A phenylalanine in an arginine-rich loop was the most distinctive residue of the site on this target, a bacterial dinitrogenase iron-molybdenum cofactor biosynthesis domain-containing protein. The design was a helical minibinder of 93 residues. All complexes described here were modelled, and all binding outcomes were predicted from those models rather than measured.

Target sequence: MKIAVSSSGETIDHPVDIRFGRAPYFIIVDGDEVEVIKNENIHGAGGVGITTAQMIAEKNVEVVISGNFGPKAFNVLSSAGIKMYSTSGETVSEALESFKKGELKQIDDIYKAPRRFGKGMRGL

Starting binder sequence: PSLFEIAEKYLKEMLKAKSLKEIKAIFLKMAKALKKKAPKADKKTIKRIYKKAKKAKTKEELAEELSEVYAFFRDDEKLRKLFWEVFKKILSQ

That phenylalanine, Phe117, lay among the binder's Leu3, Ala38, Pro39, Asp42, Ile46, Phe72 and Phe73. Binder helices 4 and 5 covered a neighboring helical surface that included the target's Ile50, Lys72, Asn75 and Ser79. Each variant was made from, and compared with, the best design so far, called the reference.

A63S came out behind the starting design in the prediction. Ala63, in binder helix 4, had rested against the target's Ile50, and with serine there the binder could not be placed reliably. A hydroxyl was probably a poor match for a hydrocarbon neighbor that offered no hydrogen bond.

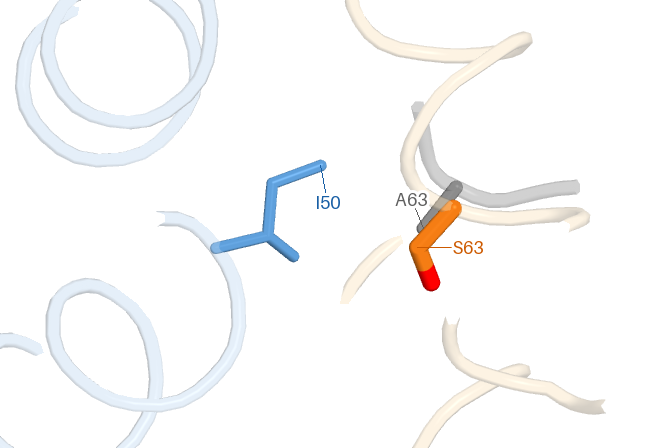
A63S is shown beside the target's Ile50, with the old side chain gray, the new one orange and target residues blue. The close-ups each come from a single predicted structure, whose polar contacts are dashed; the text counts only contacts that most of the models share.

E64F/D75N was strongly disfavored by the calculation. The binder's Glu64, in helix 4, had formed a salt bridge with the target's Lys72, and its loop residue Asp75 another with the target's Arg116. The variant yielded no trustworthy complex. Removing both acids from a basic surface was a plausible cause, though their separate effects were unknown.

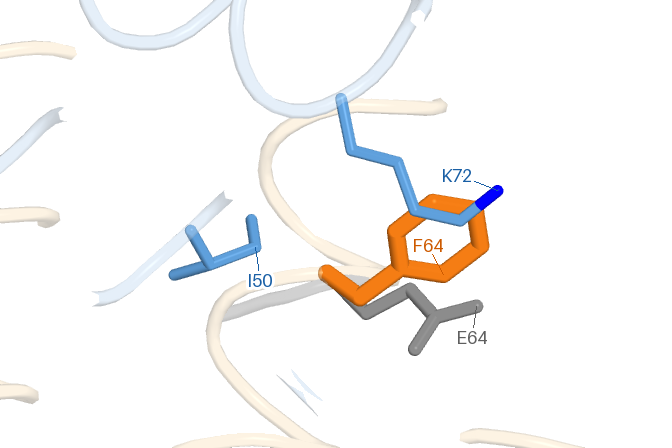
E64F is shown with the target's Ile50 and Lys72, the variant laid onto the earlier design's pose.

L91V was expected to be a much weaker binder. Leu91, near the end of binder helix 5, had lain against the target's Ile50 and Gln54, whereas the variant's position on the target was uncertain. Valine is shorter and less suited to helices, so it may have failed to reach this patch.

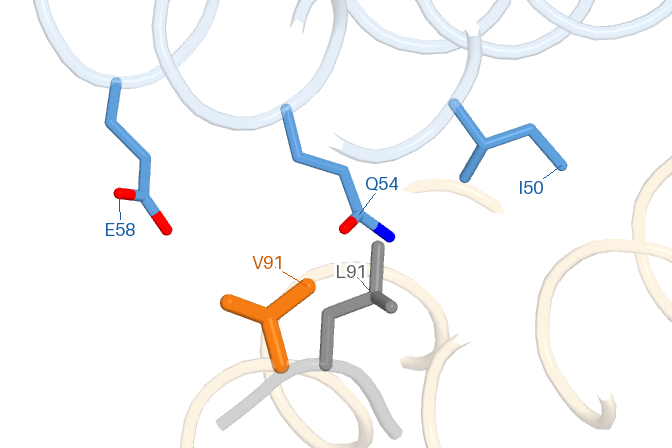
L91V is shown with the target's Ile50, Gln54 and Glu58.

With Y70L/F72L, the modelled interface deteriorated sharply. In binder helix 4, Tyr70 had covered the target's Asn75, Ser78 and Ser79, hydrogen bonding to Ser78 and the Ser79 backbone, while Phe72 had met the target's Arg115 and Phe117. No dependable binding arrangement emerged. Both aromatic rings were gone, and leucine could not supply the tyrosine's hydrogen bonds, but this pair alone did not show which loss mattered.

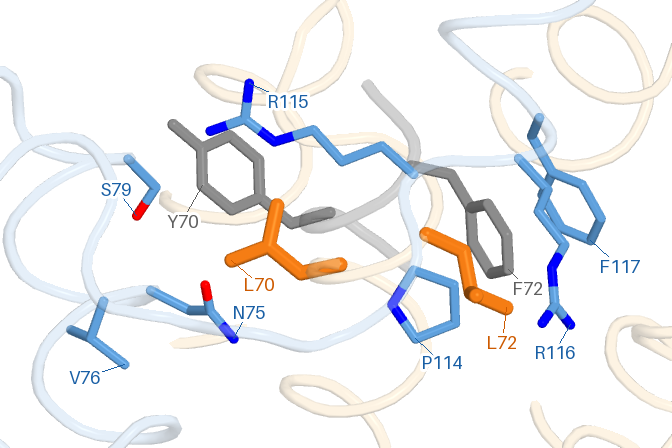
Y70L/F72L is shown with target residues including Asn75, Ser79, Arg115 and Phe117.

S2N/W84Y came out ahead in the prediction and became the reference. Binder residue 2, in the N-terminal loop, had no persistent contact with the target as either serine or asparagine. In helix 5, Tyr84 touched the same target residues as the tryptophan had: Ala57, Ser79 and Ala80. The smaller ring may have fitted these short side chains more comfortably, but the contacts did not explain the gain or assign it to either edit.

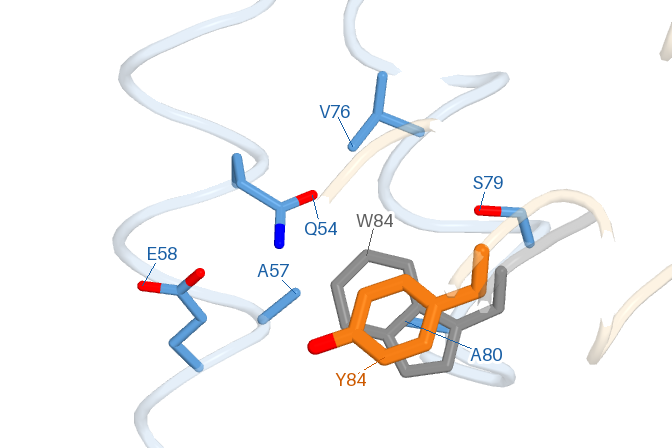
W84Y is shown with target residues including Ala57, Ser79 and Ala80.

F72L/Y84R came out about level with the reference and was not kept. The binder's Leu72 stayed against the target's Phe117, adding a hydrogen bond between their backbones, but lost Arg115. Arg84 gave up the target's Ala57, retained Ser79 and Ala80, and hydrogen bonded to Gln54. Elsewhere, the binder's Asn2 and Phe4 engaged the target loop as Ala38 and Pro39 released it. These exchanges apparently balanced, and the tolerance of leucine at 72 suggested that Y70L had been the costlier half of the earlier pair.

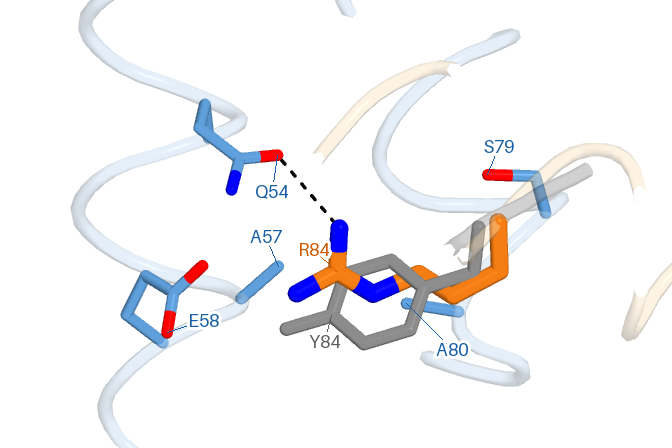
Y84R is shown with target residues including Gln54, Ala57, Ser79 and Ala80.

R74I was disfavored by the calculation. The binder's Arg74, in the loop after helix 4, had leaned on the target's Phe74 and hydrogen bonded to its Asn75. Isoleucine only grazed those residues and the target's Ser78 and Arg115. A short, branched side chain probably lacked the reach this position needed.

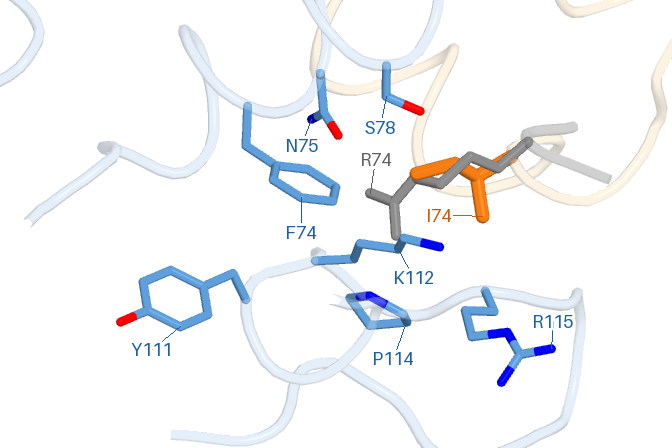
R74I is shown with target residues including Phe74, Asn75, Ser78 and Arg115.

Y70Q fell far behind in the prediction. The model no longer settled on a bound position once the binder's Tyr70 was removed from the target's Asn75, Ser78 and Ser79. Glutamine can form hydrogen bonds, so polarity alone appeared insufficient. This single edit suggested that the site needed a broad ring holding a hydroxyl at the right distance.

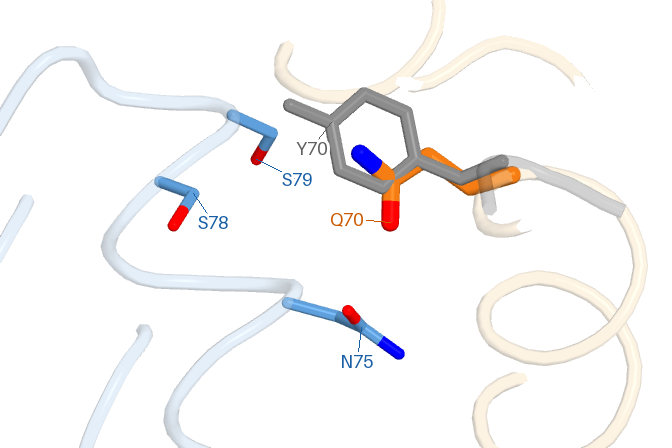
Y70Q is shown with the target's Asn75, Ser78 and Ser79.

E60H/Y70H was also expected to bind much more weakly. The binder's Glu60, in helix 4, had contacted the target's Gly46, Gly47 and Thr51, and Tyr70 had held its hydrogen bonds to the target's two serines. The variant's placement was too uncertain to interpret. Histidine is aromatic and polar but shorter than tyrosine, which could account for the result, although the edit at 60 may have contributed.

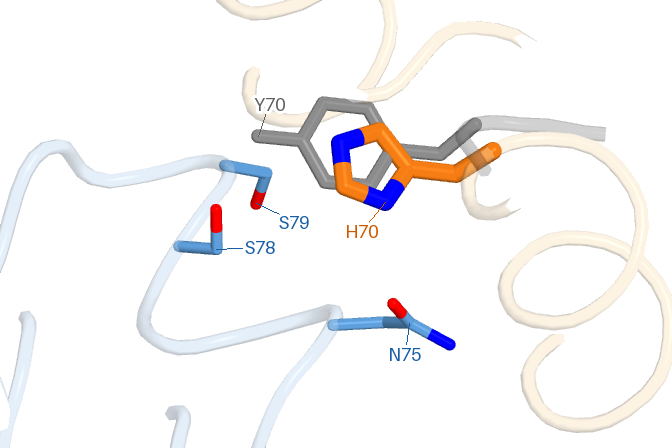
Y70H is shown with the target's Asn75, Ser78 and Ser79.

With D42F/R74M, the modelled interface improved, and this variant became the reference. Asp42, in binder helix 3, had touched the target's Phe117 and hydrogen bonded to the Gly118 backbone. Phenylalanine gave up that bond but spread across the target's Arg115, Arg116, Phe117 and Met121. The binder's Met74 lost the hydrogen bond to the target's Asn75, kept Phe74 and reached Arg116. Nearby, the binder's Asn2 bonded to the target's Arg122 backbone, Phe4 met Phe117, and Pro39 moved from Phe117 and Gly118 to Met121. Broader nonpolar coverage probably helped, and methionine, unlike isoleucine, is unbranched and flexible like arginine. Neither edit was tested alone.

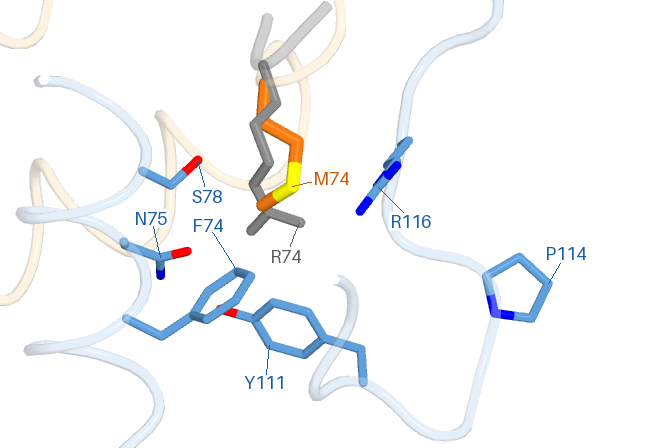
R74M is shown with target residues including Phe74, Asn75, Tyr111 and Arg116.

E68Y was heavily disfavored by the calculation. Glu68, in binder helix 4, had held the target's Arg115 through a salt bridge and a backbone hydrogen bond. Tyrosine made neither and lay against the target's Lys72 instead. The binder's Ala71 also lost the target's Tyr111 and Arg115, and Met74 lost the target's Phe74, suggesting that the acid had helped to position this whole stretch.

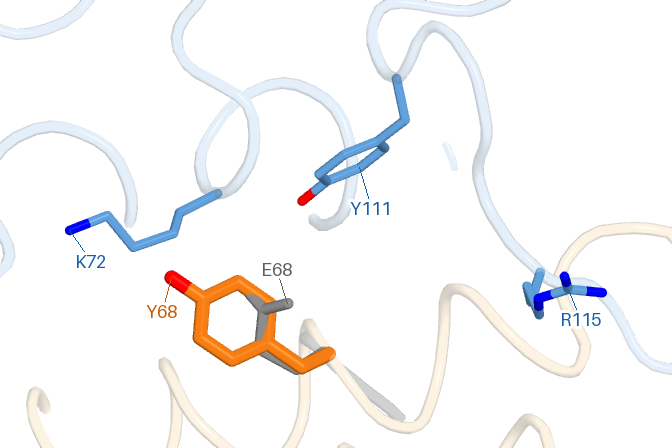
E68Y is shown with the target's Lys72, Tyr111 and Arg115.

F4G caused a large deterioration of the modelled interface. Phe4, in binder helix 1, had nestled against the target's Phe117, Met121 and Arg122, while glycine made no lasting contact. The binder's Leu3 picked up the target's Leu124, but Glu68 lost its backbone bond to Arg115, and Ala71 separated from Tyr111 and Arg115. The ring probably steadied the target loop, and glycine may also have loosened the binder helix.

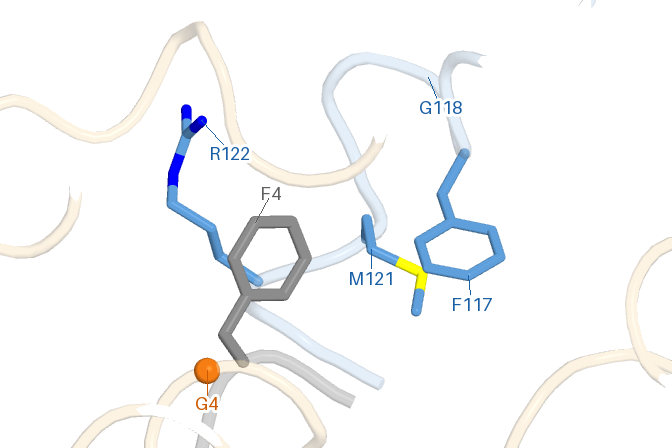
F4G is shown with the target's Phe117, Gly118, Met121 and Arg122.

E60V was expected to be a stronger binder and became the reference. The binder's Glu60 had been touching the target's Gly47 and Thr51, and valine retained only Gly47. The contacts therefore did not explain the gain. One possibility was that a small nonpolar group was easier to place against the glycine-rich target loop than a carboxylate with no charged partner.

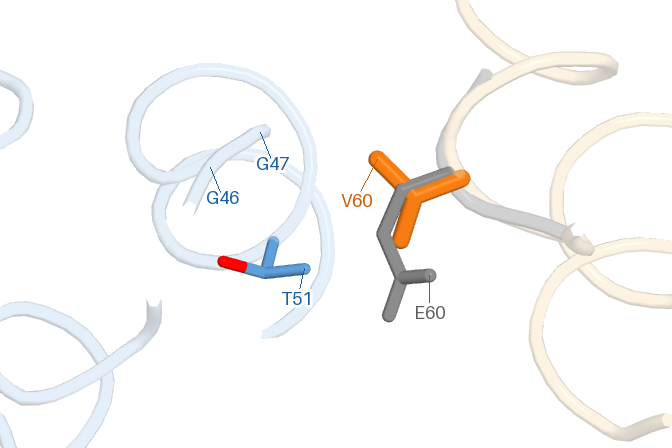
E60V is shown with the target's Gly46, Gly47 and Thr51.

F42K/S67Y came out far behind in the prediction. The binder's Lys42 kept the target's Phe117 and hydrogen bonded to the backbones of Pro114 and Arg115, but lost the phenylalanine's nonpolar contacts with Arg115 and Met121. In helix 4, Tyr67 covered the target's Asn75, Val76 and Ser79 and bonded to Ser79, without the serine's backbone bond to Asn75. Despite some gains at the binder's Pro39 and Phe87, Val60 left the target's Gly47, Tyr70 slipped from Ser78, and Pro39 lost Leu124. Positive charge near the target's arginines, crowding beside Tyr70, or both may have outweighed the new bonds.

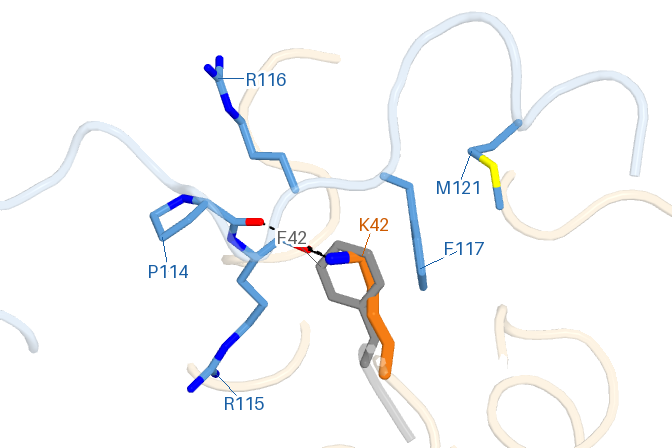
F42K is shown with target residues including Pro114, Arg115, Phe117 and Met121.

F4L/Y84L was expected to be a far weaker binder. The binder's Phe4 had lain against the target's Phe117, Met121 and Arg122, and Tyr84 against Ala57, Ser79 and Ala80. With leucine at both positions, no credible complex was obtained. Leucine preserved hydrophobicity but perhaps not enough reach or flat surface, and either edit could have been responsible.

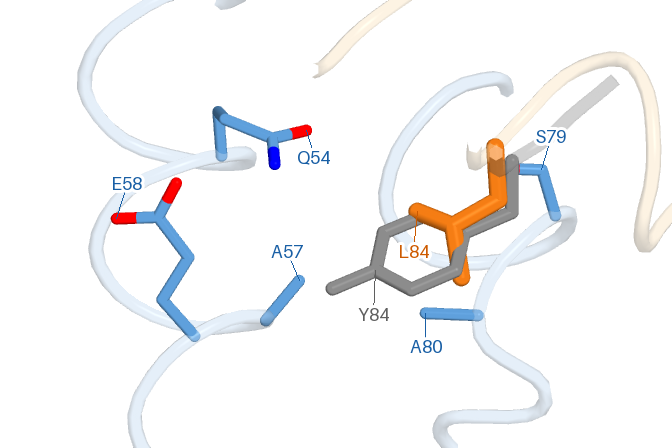
Y84L is shown with target residues including Ala57, Ser79 and Ala80.

With L3R/I46V, the modelled interface deteriorated markedly. In binder helix 1, Arg3 retained the leucine's contact with the target's Phe117 and also reached Leu124, bonding to its backbone. In helix 3, Ile46 had only brushed Phe117, and valine had no regular target contact. The binder's Asn2 lost its hold on the target's Arg122, and Phe4 lost Phe117. The pair appeared to disturb the nonpolar cluster around that ring, with the blame unresolved between them.

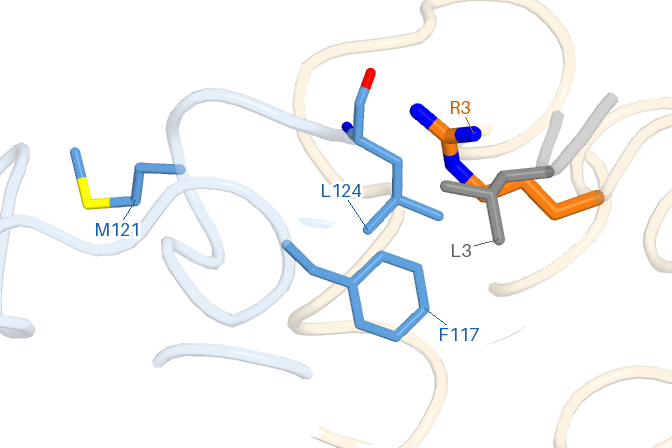
L3R is shown with the target's Phe117, Met121 and Leu124.

A63H/Y84D was strongly disfavored by the calculation, which left the binder's position undetermined. The binder's Ala63 had been in light contact with the target's Ile50, where histidine may have been too bulky or polar. Aspartate at 84 replaced the ring over the target's Ala57, Ser79 and Ala80 with a short, charged group near the target's Glu58. Either change could have been damaging.

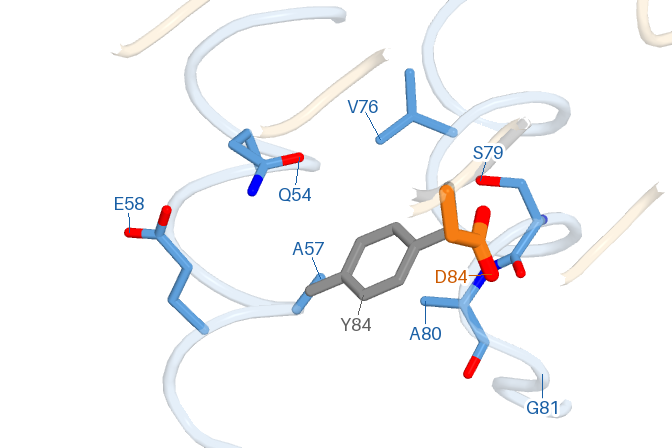
Y84D is shown with target residues including Ala57, Glu58, Ser79 and Ala80, the variant laid onto the earlier design's pose.

The best design overall carried S2N/D42F/E60V/R74M/W84Y. It came out far ahead of the starting design in the prediction, and its interface was modelled with confidence.

Final binder sequence: PNLFEIAEKYLKEMLKAKSLKEIKAIFLKMAKALKKKAPKAFKKTIKRIYKKAKKAKTKVELAEELSEVYAFFMDDEKLRKLFYEVFKKILSQ

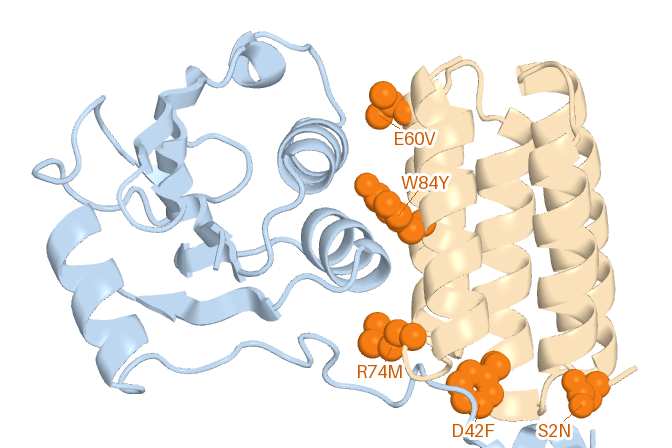
The whole final complex is shown with the target pale blue, the binder pale orange and the side chains that differ from the start as orange spheres.

Taken together, the predictions favored a nonpolar, largely aromatic enclosure for the target's Phe117 and Met121, built from the binder's Leu3, Phe4, Phe42, Phe72 and Phe73. The evidence was most direct for Phe4, while leucine appeared tolerable at 72. The target's basic residues were best met by acids, above all the binder's Glu68 opposite Arg115, with Glu64 opposite Lys72 and Asp75 opposite Arg116 supported as a pair.

On the target's helical surface, the calculation favored tyrosine at binder position 70, for both its ring and its hydrogen bonds to Ser78 and Ser79, and leucine at 91 against Ile50 and Gln54. It preferred small nonpolar residues at 60 and 63, and a long, unbranched side chain at 74. Position 84 seemed to need a large side chain, with tyrosine in the best design and arginine apparently tolerated.

The changes to avoid, by these predictions, were replacing Tyr70, removing the salt-bridging acids, shortening the side chains at 4, 74 or 91, and putting a polar group at 63. Variants that added positive charge at 3 or 42, bulk at 67, or leucine or aspartate at 84 were also disfavored, although each of those edits was tested only alongside another.